# A nanobody against a strand and a helix of a Fido domain protein

How does a binder cover oily side chains while satisfying the polar groups between them? This site on a bacterial Fido domain-containing protein mixes the two, with an N-terminal strand beside a helix that carries aliphatic, aromatic and acidic residues. Burying hydrocarbon generally pays, but a polar group stripped of water needs a new partner.

The target sequence is: MTFILLDAGSVEALHDMVLNPGELQGRARDKSLEGALGRVDNRLIYGMIGDVFNLAAAYATAISTGHCFNDASKRTAYRAMLVCLQLNGIRIDHDTAEVGDRIIALAQGLIGEEAMADWLRMKAR

The starting nanobody (VHH) is: QLQLVESGGGLVQAGGSMRLSCAASRNFDLGVAGWHRQAPGKQRELVAKIEGDFTEAADSVKGRFTISRDNTKNTVYLQMNSLKVEDTAVYYCAAIDSSRRALYWGQGTQVTVSS

The predicted pose of the binder on its target:
Amino acid sequence: MTFILLDAGSVEALHDMVLNPGELQGRARDKSLEGALGRVDNRLIYGMIGDVFNLAAAYATAISTGHCFNDASKRTAYRAMLVCLQLNGIRIDHDTAEVGDRIIALAQGLIGEEAMADWLRMKAR
Amino acid sequence: QLQLVESGGGLVQAGGSMRLSCAASRNFDLGVAGWHRQAPGKQRELVAKIEGDFTEAADSVKGRFTISRDNTKNTVYLQMNSLKVEDTAVYYCAAIDSSRRALYWGQGTQVTVSS
């Protein structure tokens, strides 16, 4: 069993794609993105992430709460989550607004990673 | 396709030693790696982890098992000393290739410790 993982360069590219005019490009703090992704890598080696849906939810949490970017962290987390699923062969049927609302809830701590992962499993086709 | 292949398992008497190897089938950029084990009827558990120069072993094997790596051979090792019957399990390696950004698991090697 092999999981395809995200890297900092790919997440930065997603961030660049989702910026609105007038928003600040770039990272909020040097190496904070690598730190967030490294923590996901460690959870994988500890056996704490059991499937691709848990992995996608872990990336969403890491990016949306990790203070990685000046602007658009939630939009970047949303895209990273979907790209993680796609790279691992999973398609989901989703409404952009519905996914956006769940990313906001996740970032605020109103839902957890397991709840996000469960929702993603329900949307998989 | 990149694969991790475990070797070195087999039968050993309690109190003995054994060294497991986990070799990549191609050159890979080792980020973080670990050895797991699964005894019959039990859940898989991490027994040792290596990341750069940092190593860590589970409490149940601390002082007896040592994880190490040989960068020139793309190989991760588990040195197991003072083996106990409770160490009987299938041992798996897992590693992240930093360049490919993927997590790989080996197929496992059986270790059987007899009294």
């Amino acid at each position: 069993m092999t999981f395809i993982l995200l890297d900092a360069g790919s997440v930065e590219a997603l961030h660049d794609m989702v910026l609105n005019p007038g928003e600040l490009q770039g990272r909020a703090r040097d190496k904070s993105l690598e730190g967030a992704l490294g923590r996901v890598d460690n959870r994988l080696i500890y056996g704490m992430i059991g499937d691709v849906f848990n992995l996608a939810a872990a990336y969403a949490t890491a990016i949306s709460t990790g203070h990685c970017f000046n602007d658009a962290s939630k939009r970047t987390a949303y895209r990273a989550m979907l790209v993680c699923l796609q790279l691992n062969g999973i398609r989901i049927d989703h409404d952009t607004a519905e996914v956006g609302d769940r990313i906001i809830a996740l970032a605020q701590g109103l839902i957890g990673e397991e709840a996000m992962a469960d929702w993603l499993r329900m949307k998989a086709r | 396709q990149l694969q991790l292949v475990e070797s070195g398992g087999g039968l050993v008497q309690a109190g003995g030693s054994m060294r497991l190897s986990c070799a990549a089938s191609r050159n890979f950029d080792l980020g973080v790696a670990g050895w797991h084990r699964q005894a019959p009827g039990k859940q898989r558990e991490l027994v040792a982890k290596i990341e750069g120069d940092f190593t860590e072993a589970a409490d149940s094997v601390k002082g007896r098992f040592t994880i190490s790596r040989d960068n020139t051979k793309n190989t991760v090792y588990l040195q197991m000393n003072s083996l106990k019957v409770e160490d009987t399990a299938v041992y798996y390696c897992a590693a992240i290739d930093s360049s490919r950004r993927a997590l790989y698991w080996g197929q496992g090697t059986q270790v059987t410790v007899s009294s």

Every structure and outcome here is a computer prediction of binding, with nothing measured. Residues are numbered sequentially along each chain, without an antibody numbering scheme.

In the starting model, the binder's CDR3 runs along the target's strand, while CDR1, CDR2 and nearby framework residues face the helix around target I45 and Y46. Each step is made from, and compared with, the best design so far, called the baseline.

## CDR3 along the target's N-terminal segment

What happens when R101V puts a valine in the binder's CDR3? Predicted affinity falls sharply. The arginine shares a backbone hydrogen bond with target L5, lies against L5 and D7, hydrogen-bonds to the backbone of L6 and forms a salt bridge with D41. Valine has neither the reach nor the charge for that bridge, which may be why the variant cannot be placed reliably.

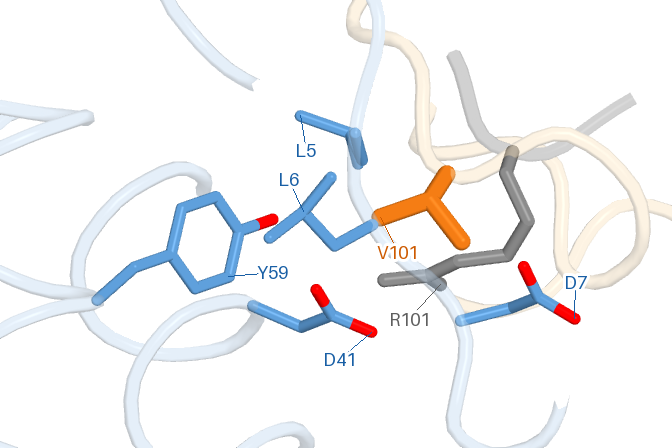
R101V overlaid on the baseline pose, with the old side chain gray, the new one orange and target L5, L6, D7, D41 and Y59 blue. In every panel, a dashed line is a polar contact in that particular model; some don't hold up in repeat predictions, and the text doesn't count them.

How does the CDR3 pair I96Y and R101I fare? The calculation strongly disfavors it. Binder I96 normally rests against target L5, D41 and I45, where a tyrosine ring might be crowded, and isoleucine at 101 gives up the salt bridge. No dependable pose emerges, and the cost of I96Y cannot be separated out.

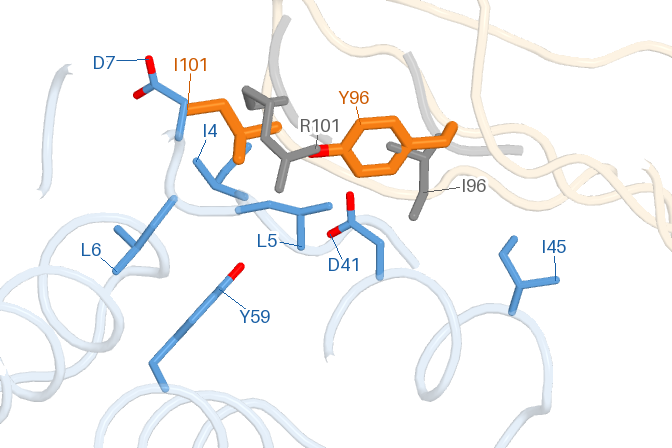
I96Y and R101I overlaid on the baseline pose, near target L5, D7, D41 and I45.

And if the replacement is polar, as in R101T? This is a far poorer predicted binder, with no settled pose. Threonine can hydrogen-bond, but it is neutral and probably too short to link the target's L6 backbone and D41 as arginine does.

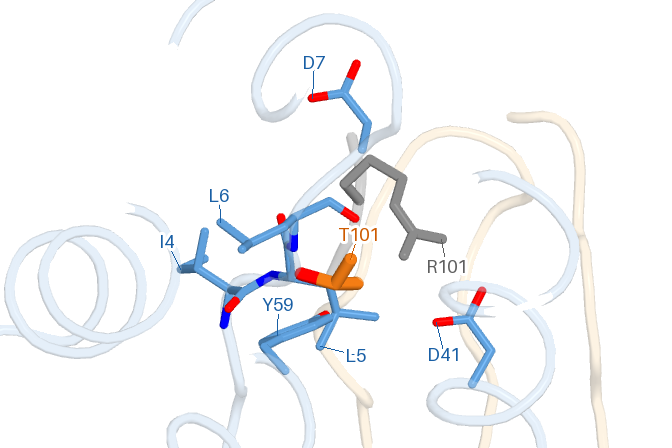
R101T overlaid on the baseline pose, beside target L5, L6, D7 and D41.

What does an aromatic ring do further along CDR3, with L103F? Predicted affinity stays about level, so the leucine remains. Both residues make a backbone hydrogen bond with target F3 and touch F3 and L44, and the ring also reaches target L5 and I45. Elsewhere, binder H36 meets target Y46 and binder W105 gains a backbone bond with target M1, while binder K49 loses its hydrogen bond to target N42. Wider contact need not mean a better prediction.

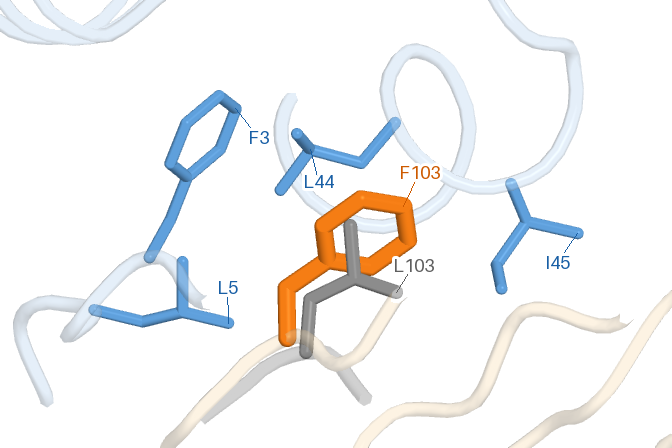
L103F among target F3, L5, L44 and I45.

## CDR1 and CDR3 around the target helix

What follows from adding two methyl groups in CDR1, with A33V? The result is a large predicted loss. The alanine only grazes target I45, and the valine variant finds no convincing pose. So light a contact explains little, though a branched side chain might disturb the nanobody's own packing.

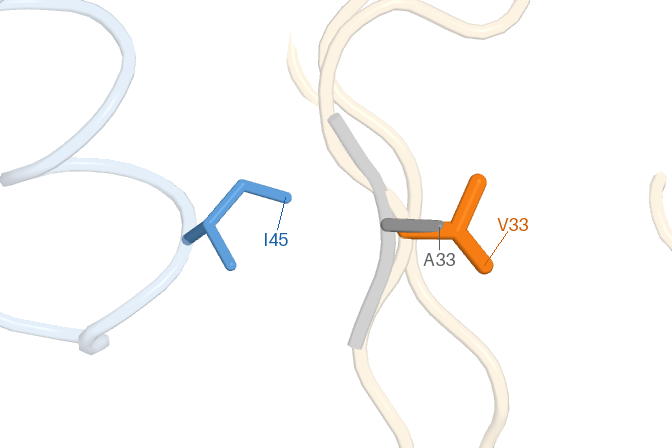
A33V overlaid on the baseline pose, next to target I45.

How about A33Y in CDR1 together with A95M in CDR3? Predicted binding drops steeply. Both alanines sit at the fringe of target I45, and with the larger residues the binding geometry becomes uncertain. Crowding at binder position 33 would fit the valine result too, but either change could contribute.

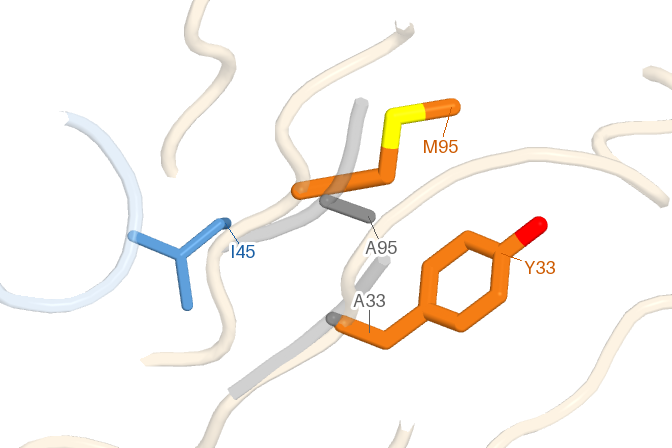
A33Y and A95M overlaid on the baseline pose, with target I45.

Where does combining V32H in CDR1 with L103S in CDR3 lead? It gives a poorer predicted binder. In the baseline, binder V32 leans on target I45, and binder L103 covers target F3 and L44. Both hydrocarbon side chains become polar at once, and without a trustworthy pose this step alone cannot divide the responsibility.

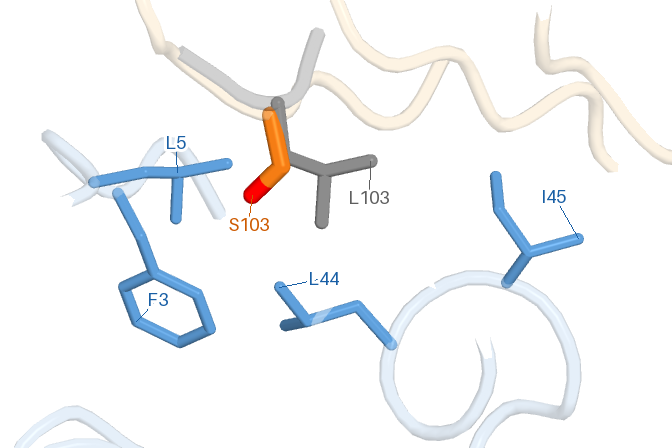
The L103S change, with target F3, L5, L44 and I45.

What, then, does V32H do alone? Predicted affinity rises, and this design becomes the baseline. Histidine keeps the contact with target I45 and extends to N42, while binder W105 gains a backbone hydrogen bond with target M1. A flat, polar ring plausibly suits a spot where hydrocarbon adjoins an amide. The comparison also points to L103S as the source of the previous loss, probably because serine cannot cover the target's oily patch.

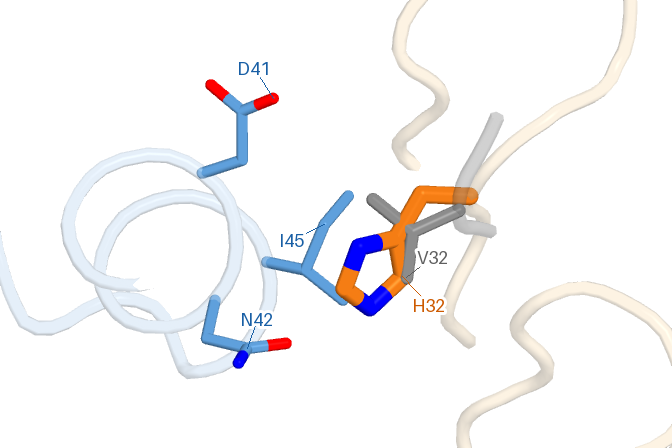
V32H beside target D41, N42 and I45.

With H32 in place, how is R101Q in CDR3 received? It is heavily disfavored by the calculation, and its pose is unreliable. Glutamine is fairly long and donates hydrogen bonds, yet it cannot form a salt bridge with target D41. Taken with valine and threonine, this suggests that the position needs arginine's charge, its full reach, or both.

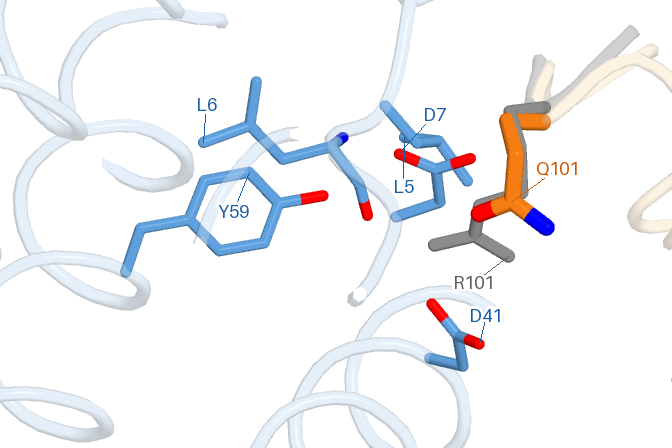
R101Q with target L5, L6, D7, D41 and Y59.

Suppose H32G removes the CDR1 side chain altogether: what then? A large predicted loss follows. Where histidine lies against target N42 and I45, glycine scarcely reaches I45. The missing surface is a likely cause, and a more flexible loop may add to it.

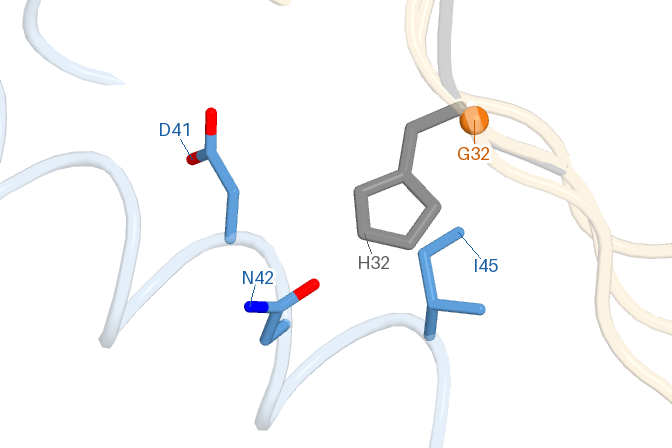
H32G opposite target D41, N42 and I45.

What does a hydroxyl do at the base of CDR3, in A95S? Predicted affinity falls. Serine brushes target I45 just as alanine does, but binder L103 loses a contact with target L5 that it makes in the current baseline. The effect may be indirect, with a polar group shifting how the loop sits.

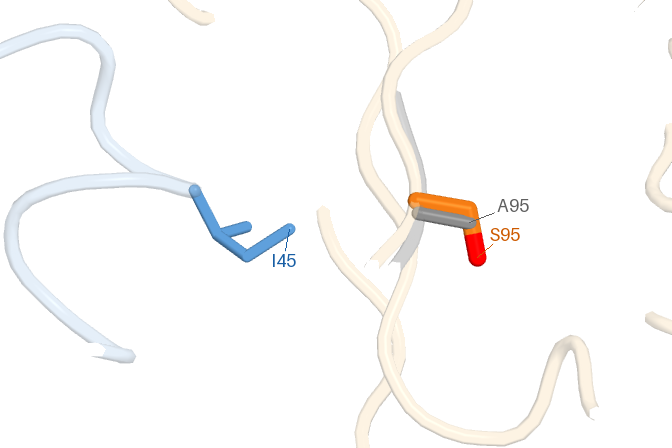
A95S near target I45.

And a larger hydrocarbon there, A95I? The calculation sees little difference, and alanine stays. Isoleucine makes no lasting contact with the target, giving up even the light touch on I45. Of the two single changes here, the polar one costs more than the bulky one, so size alone does not seem to be the constraint.

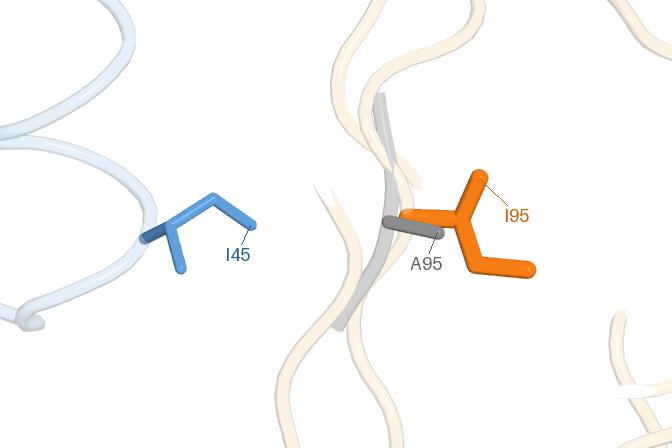
A95I near target I45.

## CDR3 side chains facing the strand

How does the binder respond to Y104Q in CDR3? The change brings a predicted loss. Tyrosine rests on target T2, which glutamine only skims. Binder L103 also loses target L5, and the backbone bond between binder W105 and target M1 disappears, suggesting that the ring helps seat this whole stretch.

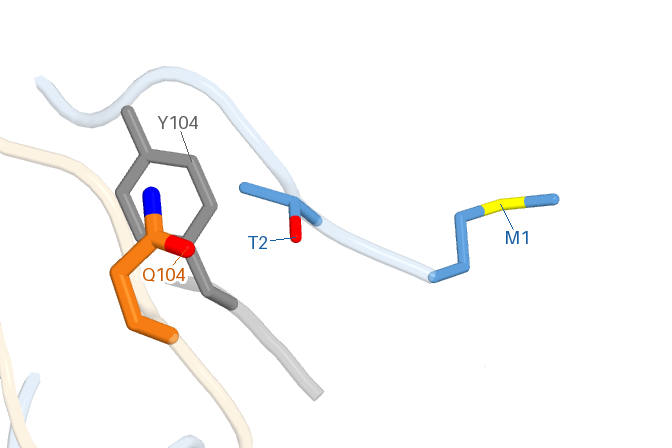
Y104Q alongside target M1 and T2.

What about A102T, two residues earlier? The calculation favors it, and it joins H32 in the baseline. Alanine sits against target I4, whereas threonine makes only glancing contacts along target T2, F3, I4 and L5. These do not readily explain the gain. One possibility is that threonine, being branched at its beta carbon, encourages the extended backbone used in strand pairing.

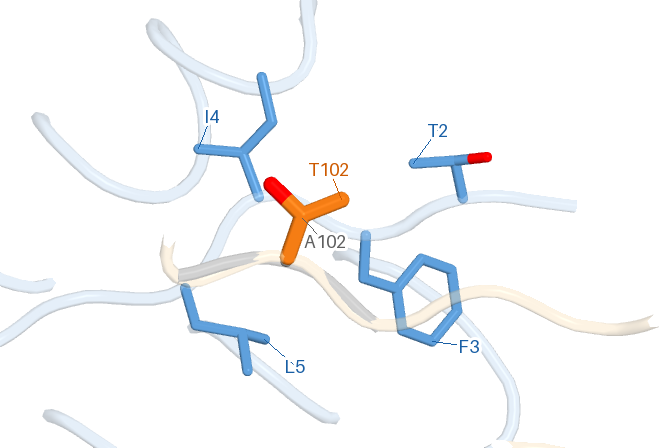
A102T along target T2, F3, I4 and L5.

What does a beta-branched residue do at the tyrosine's position, in Y104V? It makes a much poorer predicted binder. Valine hardly reaches target M1 and T2, and although binder T102 now settles against target I4, that does not compensate. Neither a polar nor a small oily replacement matches tyrosine, so its broad ring appears to matter.

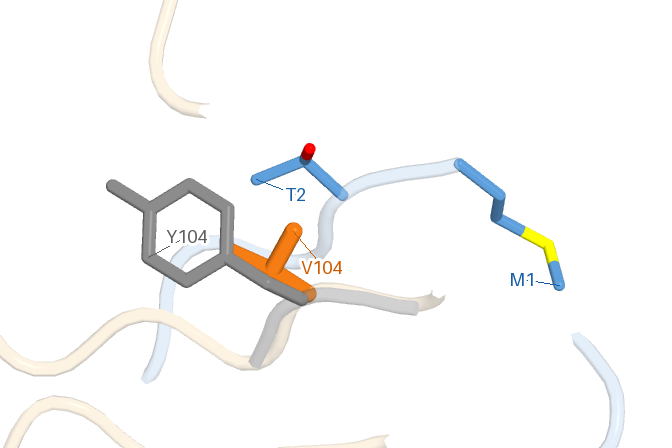
Y104V alongside target M1 and T2.

## Across CDR1 and CDR3

What comes of pairing H32L in CDR1 with T102S in CDR3? Predicted affinity falls a long way, and no clear pose is found. In this baseline, binder H32 contacts target D41, N42 and I45, and leucine offers nothing to the polar part of that surface. Serine, meanwhile, removes threonine's branch beside the target strand. Either change, or both, could be responsible.

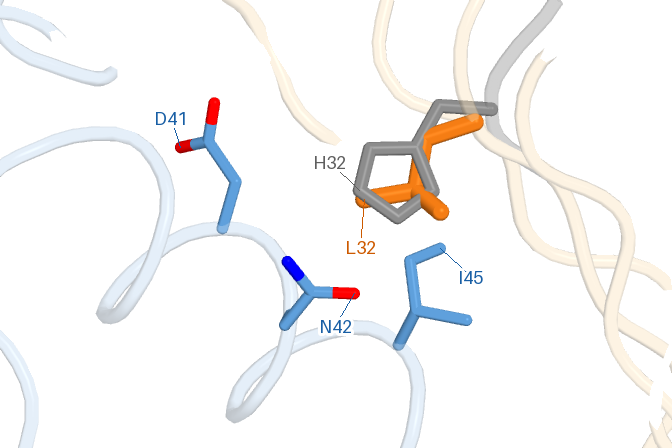
The H32L change, with target D41, N42 and I45.

What if CDR1 gains a positive charge and CDR3 loses one, through G34K and R101G? The predicted loss is severe. Binder G34 lies just within reach of target I45, an unpromising neighbor for a long, charged lysine, and glycine at 101 forfeits the salt bridge to target D41. The variant has no credible pose. That matches the other arginine replacements, leaving the lysine's own effect unknown.

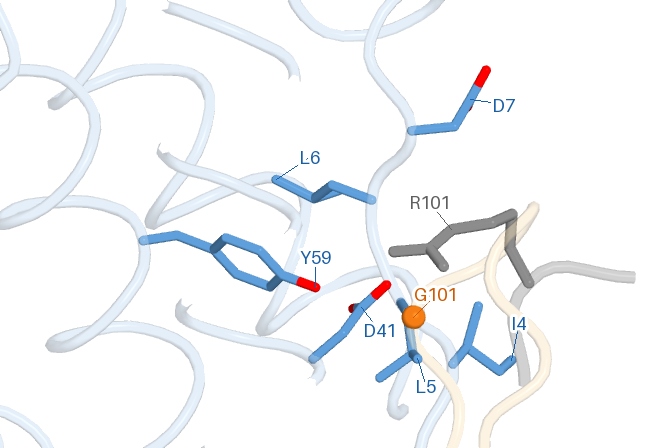
The R101G change overlaid on the baseline pose, near target L5, L6, D7 and D41.

How do F28A in CDR1 and S99R in CDR3 fare together? They yield a predicted gain, and both enter the baseline. Neither position holds a steady contact with the target before or after, and binder K49 loses its hydrogen bond to target N42. The contacts therefore do not explain the result. Loop shape or overall charge might, but neither change can be credited alone.

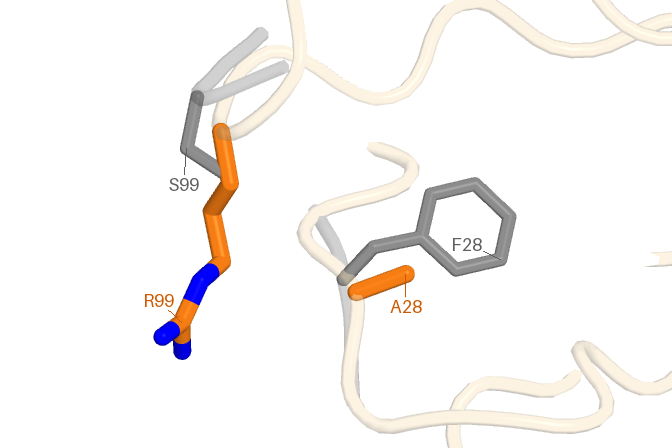
F28A and S99R, with no target residue close enough to be drawn.

## The whole interface

The best design of the series carries F28A, V32H, S99R and A102T. It is a far better predicted binder than the start, and its interface is modelled with confidence.

Its sequence is: QLQLVESGGGLVQAGGSMRLSCAASRNADLGHAGWHRQAPGKQRELVAKIEGDFTEAADSVKGRFTISRDNTKNTVYLQMNSLKVEDTAVYYCAAIDSRRRTLYWGQGTQVTVSS

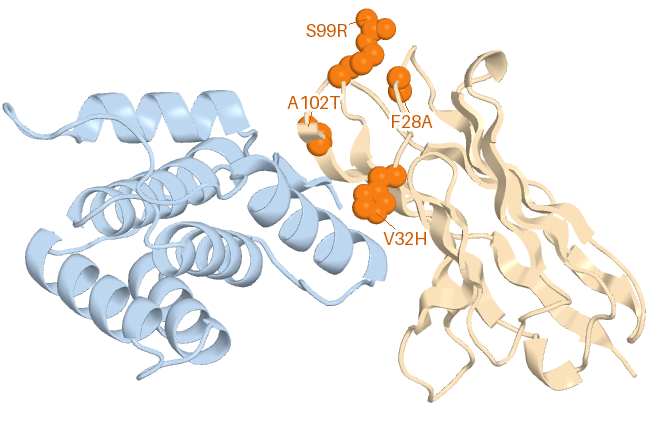
The whole complex, with the target pale blue, the binder pale orange and the side chains changed by F28A, V32H, S99R and A102T as orange spheres.

So what does this target want? Along its N-terminal segment, the predictions favor backbone pairing, with binder R101, L103 and W105 bonded to target L5, F3 and M1 respectively. They favor arginine at binder position 101 to reach target D41, threonine over alanine at 102, a sizeable hydrophobe such as leucine or phenylalanine at 103, and tyrosine at 104 to cover target T2.

At the helix, they favor histidine at binder position 32, which in the final model touches target D41 and I45 and hydrogen-bonds to N42. Binder I96 and K49 lie against target I45, and binder H36 bonds to its backbone. Binder H36, L46 and K49 surround target Y46, with binder E56 supplying a hydrogen bond. These supporting roles rest on the model alone, since none of those residues is varied singly.

The predictions argue against replacing binder R101 with a shorter neutral residue, stripping the ring from 32 or 104, enlarging A33, or putting serine at 95 or 103.